# Substitutions in an antibody Fv against UPF0102 protein HKN26_04620

The antibody covered a surface of UPF0102 protein HKN26_04620, from Acidimicrobiia, made up of an arginine-rich helix, the loop following it and a neighbouring stretch of strand. Its heavy chain reached across the strand, loop and helix end, while its light chain lay along the helix.

Target sequence: MLQHPPSPETAHAPHRHNQRLGEWGEGRAVRWYRKRGYRILDRNWRSGRHGELDLVVERRGTVVFAEVKTRTSTRYGQPIEAVTEAKAHRIRRLGARWLRAHAVYARSVRYDVVAIVGPRLEVHEDVF

Starting Fv: VH: EVQLVQSGAEVKKPGESLKISCKGSGYTFTRYAIGWVRQMPGKGLEWMGIINPKLSLIRYSPSFQGQVTISADKSITTAYLQWSSLKASDTAMYYCARLGDNDMPPVLYLWGQGTLVTVSS VL: DIVMTQTPLSSPVTLGQPASISCRSSQSLDGGYGDQELSWLQQRPGQPPRLLIYEASNRASGVPDRFSGSGAGTDFTLKISRVEAEDVGVYYCMQNLVTPITFGGGTKVEIK

Predicted complex (target, then binder):
Amino acid sequence: MLQHPPSPETAHAPHRHNQRLGEWGEGRAVRWYRKRGYRILDRNWRSGRHGELDLVVERRGTVVFAEVKTRTSTRYGQPIEAVTEAKAHRIRRLGARWLRAHAVYARSVRYDVVAIVGPRLEVHEDVF
Amino acid sequence: EVQLVQSGAEVKKPGESLKISCKGSGYTFTRYAIGWVRQMPGKGLEWMGIINPKLSLIRYSPSFQGQVTISADKSITTAYLQWSSLKASDTAMYYCARLGDNDMPPVLYLWGQGTLVTVSS
Amino acid sequence: DIVMTQTPLSSPVTLGQPASISCRSSQSLDGGYGDQELSWLQQRPGQPPRLLIYEASNRASGVPDRFSGSGAGTDFTLKISRVEAEDVGVYYCMQNLVTPITFGGGTKVEIK
């Protein structure tokens, strides 16, 4: 159970810390969706040079592509950055590819941002 | 070696049942969807449907909905196409095809060798 | 369903000369950001289909550079710059934008 972000002091290299922080954040996002009746269809799906989908979940015919953004600190109060228009378009393209590649019928499609700052988690539904 | 190996040719009579197989090897079976394609003698290609083995989700072409059953057994990395009652018009070559790698769009990339099904009195 | 129309039906070609195959779709195959969800398959006599081109212009691994694809929207072309004996077979365009996946009727390339 991932209740707290990994400490920077437990990481021996910056990229290993960032990888473990991302995995911790995705684990929290997964739990958030499961508690609300979503099933997890995929995680960290890459389409080569086109990028990656962090999380794909589904409930009642709605497929959600969720971007997970994680930081270790709650004290700085900086707002979680909005997904840029370019990134939003990339994610929508990846989502369409994902649906075709996996034979998933979606009654509707939604794009969420899961913002995690330290212990706090907020899900911003349908934000792009 | 990454490959799809299909079951051998079949000669059947109308009304009989049939289940043909497509075994994937050399890759993680559950990471890729597998489609089925019919080619009637001397004719072009027809997409029959596709299965996502991880989620057991199936989509059929409307032309084949209710005419065949697509399934998979993850434990032996095998996809299946089956008929409950064959018709002479089911005589065709049947291919399974896996979708491409992550660097490609979802195209029919890796093809099995085909299974010839002949249905005659 | 997206209807795929290929021309010509048959393309007899002198060895070493170019061949050109046209494919037209009933709807745009633009999947977003200019990505064309159009592929070309080759089926040599007695063999399963083989992917040649994806996204209209990208050659699949192991496909010789004499094969090239072009086009966008609803009009696409496959070209073979110099036809070799091994290029004999039937060529199909295929759209992968929406299900059901649909194919062109095929173009037979043969040496005359």
């Amino acid at each position: 159970m991932l209740q707290h972000p990994p400490s920077p002091e437990t990481a021996h290299a910056p990229h290993r810390h960032n990888q473990r922080l991302g995995e911790w954040g995705e684990g929290r996002a997964v739990r958030w969706y499961r508690k609300r009746g979503y099933r997890i269809l995929d995680r960290n799906w890459r389409s080569g040079r086109h990028g990656e989908l962090d999380l794909v979940v589904e409930r009642r015919g709605t497929v959600v592509f969720a971007e997970v953004k994680t930081r270790t600190s709650t004290r700085y109060g900086q707002p979680i950055e909005a997904v840029t228009e370019a990134k939003a378009h990339r994610i929508r393209r990846l989502g369409a590819r994902w649906l075709r590649a996996h034979a998933v019928y979606a009654r509707s499609v939604r794009y969420d941002v899961v913002a995690i700052v330290g212990p706090r988690l907020e899900v911003h539904e349908d934000v792009f | 070696e990454v490959q799809l190996v299909q079951s051998g040719a079949e000669v059947k009579k109308p009304g009989e049942s049939l289940k043909i197989s497509c075994k994937g090897s050399g890759y993680t079976f559950t990471r890729y969807a597998i489609g089925w394609v019919r080619q009637m003698p001397g004719k072009g290609l027809e997409w029959m449907g596709i299965i996502n083995p991880k989620l057991s989700l199936i989509r059929y072409s409307p032309s084949f909905q209710g005419q065949v059953t697509i399934s998979a057994d993850k434990s032996i990395t095998t996809a299946y196409l089956q008929w409950s009652s064959l018709k002479a018009s089911d005589t065709a070559m049947y291919y399974c095809a896996r979708l491409g790698d992550n660097d490609m769009p979802p195209v029919l990339y890796l093809w099995g060798q085909g299974t010839l099904v002949t249905v005659s009195s | 369903d997206i209807v795929m129309t290929q021309t010509p039906l048959s393309s007899p070609v002198t060895l070493g000369q170019p061949a050109s195959i046209s494919c037209r779709s009933s709807q745009s195959l633009d999947g977003g950001y200019g990505d064309q969800e159009l592929s070309w398959l080759q089926q040599r006599p007695g063999q399963p289909p083989r992917l040649l081109i994806y996204e209209a212009s990208n050659r699949a691994s192991g496909v010789p550079d004499r094969f090239s694809g072009s086009g966008a929207g609803t009009d696409f072309t496959l070209k073979i710059s110099r036809v070799e004996a091994e290029d004999v077979g039937v060529y199909y365009c295929m759209q992968n934008l929406v299900t059901p996946i649909t194919f062109g009727g095929g173009t037979k390339v043969e040496i005359k």

Antibody residues are labelled heavy or light and numbered sequentially along each chain; unlabelled residues belong to the target. All structures and binding outcomes were computational estimates, and none was measured. Each trial altered the best design so far, called the template, and was judged against it.

1. Heavy L55I changed a CDR-H2 leucine that rested against Leu41 in the target strand. The variant was a far poorer predicted binder, and the template was kept. It could not be placed reliably on the target, so there were no new contacts to interpret. Isoleucine branches closer to the backbone than leucine, and that shape may have suited the loop badly despite its similar hydrophobicity.

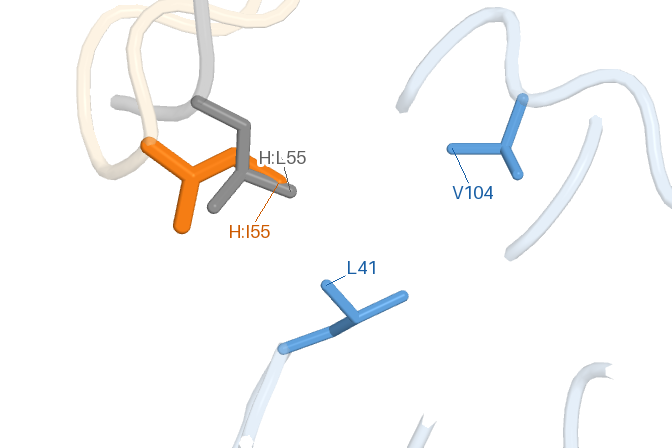
Heavy L55I beside target Leu41 and Val104, with the old side chain gray, the new one orange and target residues blue. Throughout, dashed lines are the polar contacts of just the one model drawn; the discussion ignores those that don't recur across predictions.

2. Light E37L and light T99Y were made together. Light Glu37 in CDR-L1 had formed a salt bridge with Arg100, while light Thr99 in CDR-L3 had no consistent partner. The pair gave a better predicted binder, which became the template. Light Leu37 lay against Arg100, and light Tyr99 hydrogen-bonded to that residue's backbone while packing against it and Ala103. Arginine offers a nonpolar stem as well as a charge, and the added packing may have outweighed the polar contacts lost here and at light Asp35 and Asn96. Neither substitution could be credited alone.

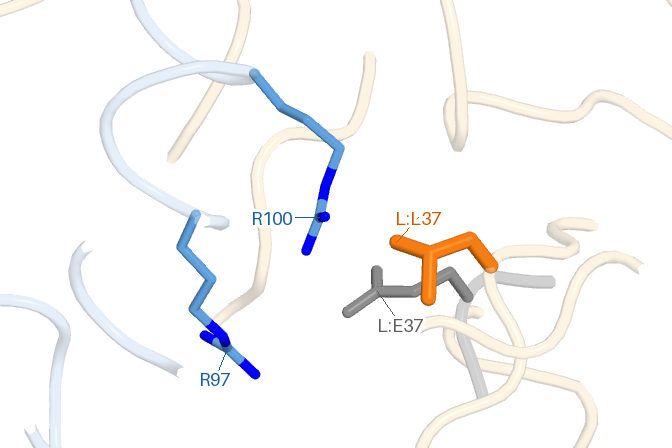
Light E37L with target Arg97 and Arg100.

3. Heavy D103G removed a CDR-H3 side chain at a position that only grazed Gly48. Predicted binding was essentially unchanged, and the template stood. The glycine brushed Ser47 and Gly48, and light Asp35 regained a salt bridge with Arg97. The heavy-chain aspartate's side chain apparently contributed little.

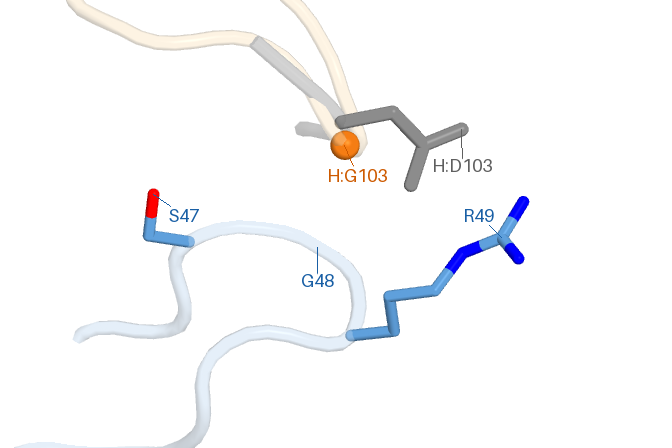
Heavy D103G with target Ser47, Gly48 and Arg49.

4. Heavy A33P in CDR-H1 was paired with light G31D in CDR-L1. The alanine had scarcely reached Ala101, and the glycine had made no lasting contact. A better predicted binder resulted, and both substitutions were carried forward. Heavy Pro33 packed against His102, light Asp31 just reached Arg100, and heavy Asn102 gained contact with Trp45. Proline may have filled space and stiffened its loop, while aspartate may have complemented the positive helix, but the trial did not separate these effects.

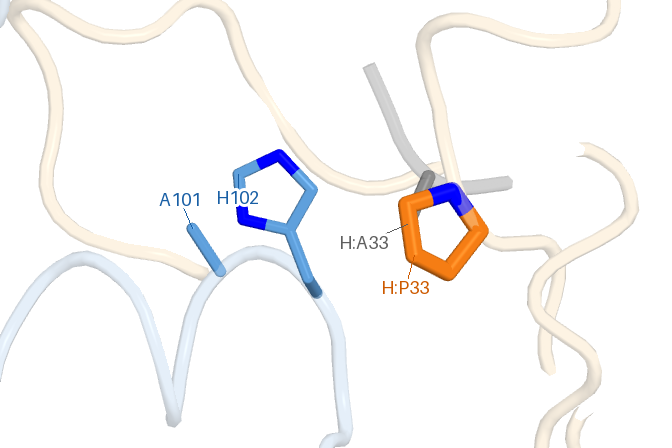
Heavy A33P with target Ala101 and His102.

5. Heavy P106G replaced a CDR-H3 proline that sat against Arg100 and Ala101. This variant was a better predicted binder and took over as the template. The glycine itself hardly touched those residues, but neighbouring heavy Pro105 now packed against Arg97 and Ala101, and the backbone of heavy Asp103 hydrogen-bonded to Arg97. Contacts from heavy Leu99, heavy Met104 and light Glu55 were lost in exchange. Glycine's flexibility probably let the loop settle more favorably on the helix.

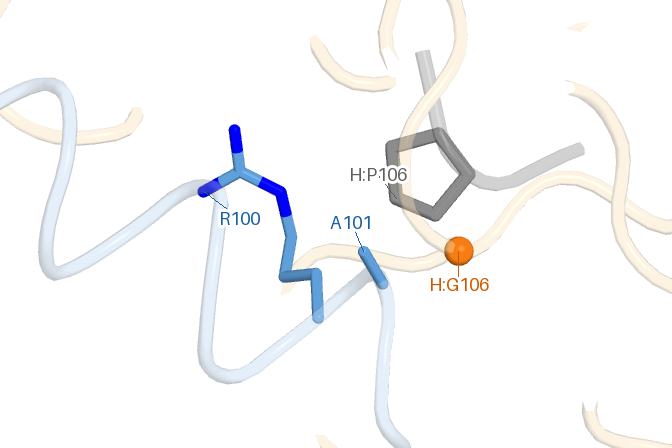
Heavy P106G with target Arg100 and Ala101.

6. Heavy N52G removed a CDR-H2 amide that hydrogen-bonded to the backbone of His102. The result was a poorer predicted binder, so asparagine stayed. Glycine made no stable contact, and gains at heavy Leu99 and light Tyr99 did not compensate. Backbone groups at a helix end often lack partners, which may explain the value of a short polar side chain here.

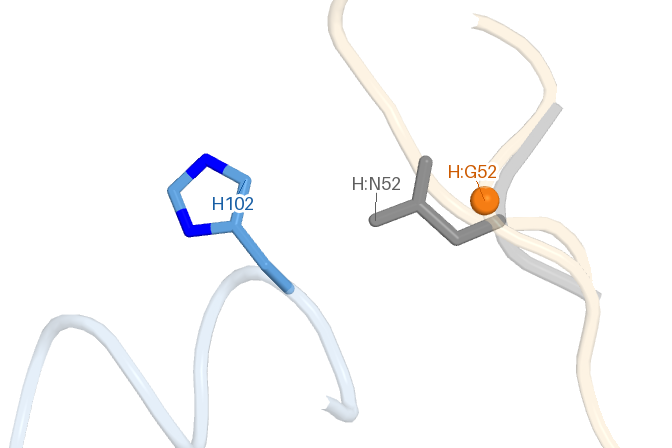
Heavy N52G with target His102.

7. Light D31R and light L37W altered two neighbours of Arg100: the aspartate by now formed a salt bridge with it, and the leucine lay against it. The variant was neither a better nor a poorer predicted binder, and was set aside. Light Arg31 found no steady partner, whereas light Trp37 spanned Arg97 and Arg100. Broader packing may have offset the lost charge pair, or both changes may have mattered little.

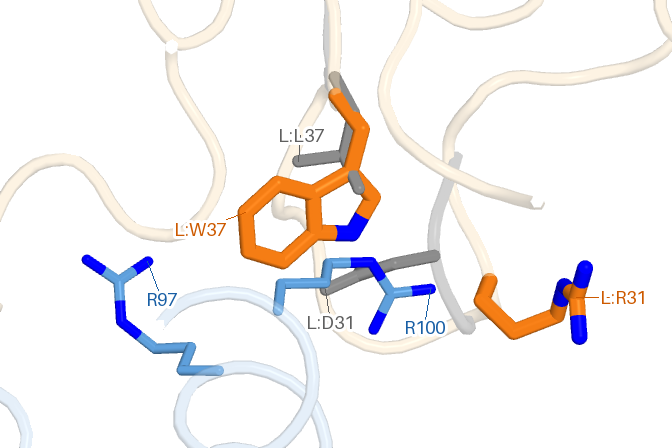
Light L37W and light D31R with target Arg97 and Arg100.

8. Heavy N102Y changed a CDR-H3 asparagine that packed against Trp45 and Ser47 and hydrogen-bonded to Trp45 and the Arg46 backbone. Predicted binding stayed about level, leaving the template in place. Tyrosine gave up those side-chain bonds but packed against Trp45 and Ala101, and its backbone still bonded to Ser47 and Arg97. Aromatic packing seemed able to stand in for the amide's polar contacts.

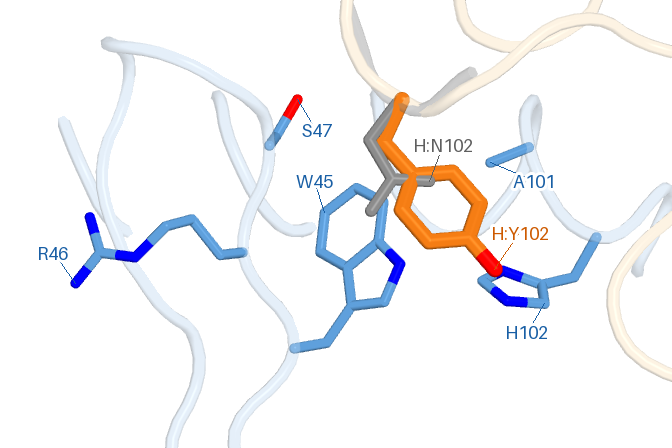
Heavy N102Y with target Trp45, Arg46, Ser47, Ala101 and His102.

9. Heavy P105W replaced the CDR-H3 proline lying against Arg97 and Ala101. It produced a poorer predicted binder and was not retained. Tryptophan reached Trp45, Ser47 and Ala101 and bonded to the Arg46 backbone, but it no longer packed against Arg97, and heavy Asn102 lost its hold on Trp45 and Arg46. The large ring probably displaced interactions worth more than those it added.

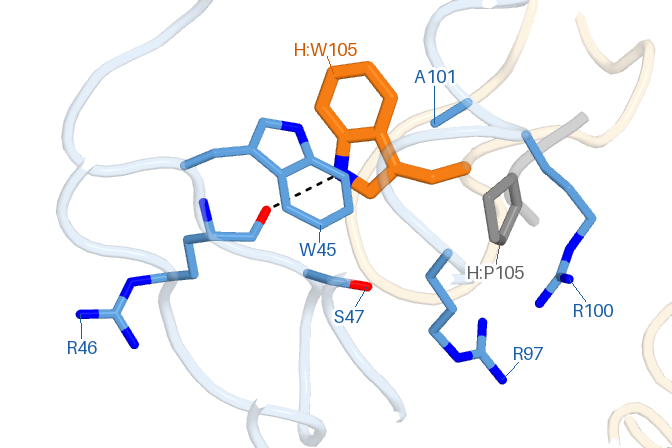
Heavy P105W with target Trp45, Arg46, Ser47, Arg97, Arg100 and Ala101.

10. Light L37V and light Y99L changed residues that packed against Arg100 and Ala103, respectively. The outcome was a comparable predicted binder, and the template was unchanged. Light Val37 still met Arg100, while light Leu99 contacted Tyr105 instead of Ala103. Both positions appeared to accept more than one shape of hydrophobic side chain.

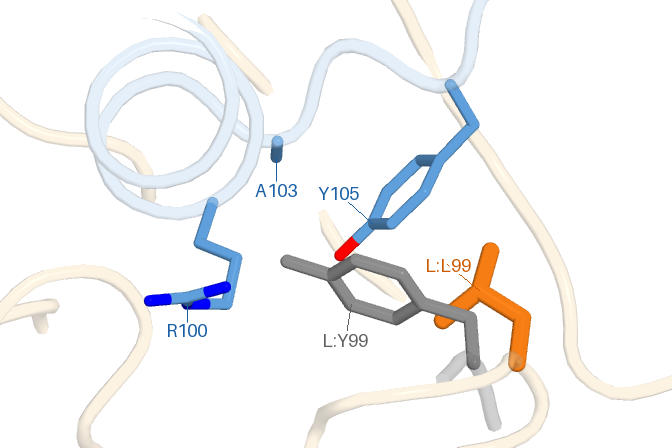
Light Y99L with target Arg100, Ala103 and Tyr105.

11. Heavy L57Y and heavy R59I were combined in CDR-H2. The leucine had only skimmed Arg39 and Val104, and the arginine had rested on Ala103 and Tyr105. Little changed in predicted binding, and neither was adopted. Heavy Tyr57 packed against Leu41 and Val104 and hydrogen-bonded to Glu58, while heavy Ile59 covered Ala103, Val104 and Tyr105. Losses in CDR-H3 and at light Tyr99 may have cancelled these local gains.

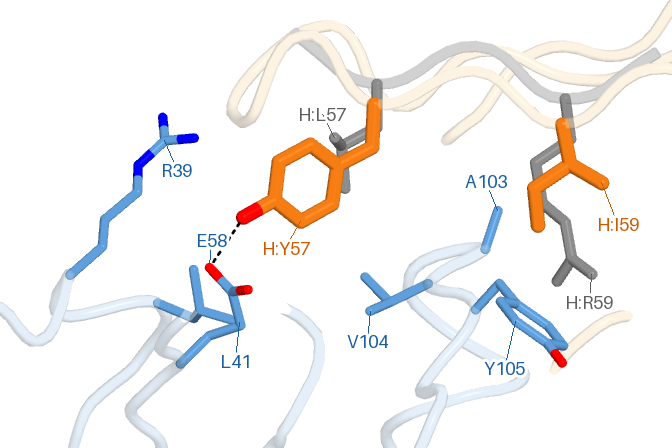
Heavy R59I and heavy L57Y with target Arg39, Leu41, Glu58, Ala103, Val104 and Tyr105.

12. Heavy P105E again replaced the proline that contacted Arg97 and Ala101. As a predicted binder the variant roughly matched the template, which was retained. Glutamate packed against Trp45, Ser47 and Ala101, hydrogen-bonded to Ser47 and formed a salt bridge with Arg97. Heavy Asn102 lost the same contacts as in trial 9, so that loss alone could not explain the tryptophan result. Glutamate's smaller size or its continued engagement of Arg97 may have made the difference.

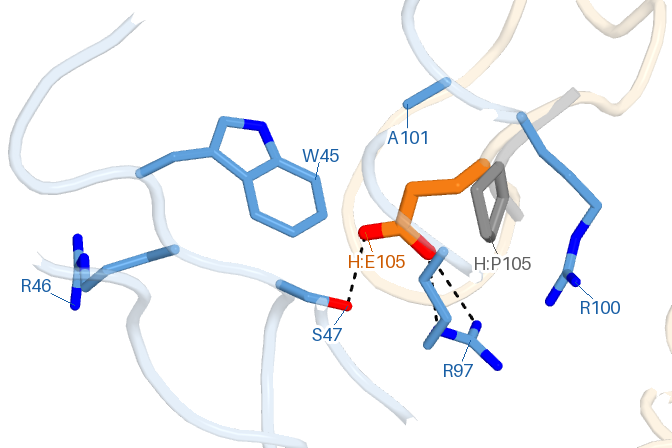
Heavy P105E with target Trp45, Arg46, Ser47, Arg97, Arg100 and Ala101.

13. Light D35G in CDR-L1 accompanied light N96P in CDR-L3. The aspartate had formed salt bridges with Arg93 and Arg97, and the asparagine had lightly touched Arg100. Together they gave a similar predicted binder and were not carried forward. Light Gly35 lost contact with the target, and light Pro96 remained marginal. Salt bridges can be worth little where water competes for the charges, and new contacts from heavy Leu99 and light Tyr99 may also have compensated.

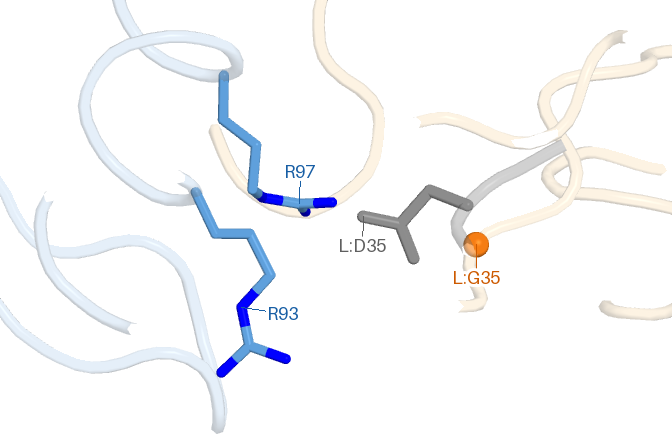
Light D35G with target Arg93 and Arg97.

14. Heavy K54E reversed the charge of a CDR-H2 lysine paired with Asp42. Predicted binding was much the same, and the template remained. The glutamate had no regular target partner, suggesting that the salt bridge had added little and that the new side chain could avoid the like charge.

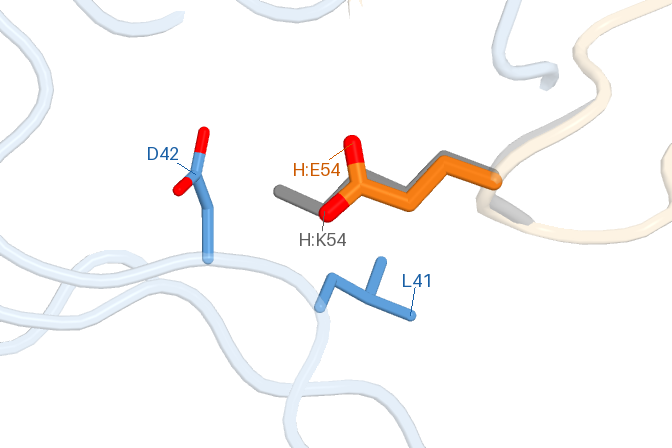
Heavy K54E with target Leu41 and Asp42.

The best design was the template from trial 5, a far better predicted binder than the starting Fv, with a confidently modelled interface. It carried heavy A33P and P106G together with light G31D, E37L and T99Y.

Final Fv: VH: EVQLVQSGAEVKKPGESLKISCKGSGYTFTRYPIGWVRQMPGKGLEWMGIINPKLSLIRYSPSFQGQVTISADKSITTAYLQWSSLKASDTAMYYCARLGDNDMPGVLYLWGQGTLVTVSS VL: DIVMTQTPLSSPVTLGQPASISCRSSQSLDDGYGDQLLSWLQQRPGQPPRLLIYEASNRASGVPDRFSGSGAGTDFTLKISRVEAEDVGVYYCMQNLVYPITFGGGTKVEIK

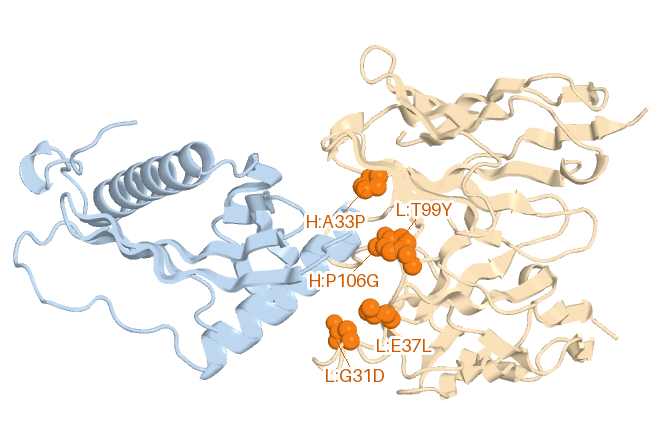
The final complex, with the target pale blue, the antibody pale orange and side chains that differ from the start as orange spheres.

The predictions favored a binder that fitted closely around the end of the target helix. In the heavy chain, this meant leucine at 55 against target Leu41, asparagine at 52 for the backbone of target His102, and glycine at 106. Heavy 105 suited proline or glutamate, both engaging Arg97, and heavy 102 accepted asparagine or tyrosine against Trp45. Hydrophobic side chains at light 37 and 99, facing Arg100 and the following loop, were favored as a pair, as was heavy Pro33 with light Asp31. Salt bridges from heavy 54, light 31 and light 35 appeared dispensable in the variants tried. The choices to avoid, by prediction, were glycine at heavy 52, tryptophan at heavy 105 and, above all, isoleucine at heavy 55.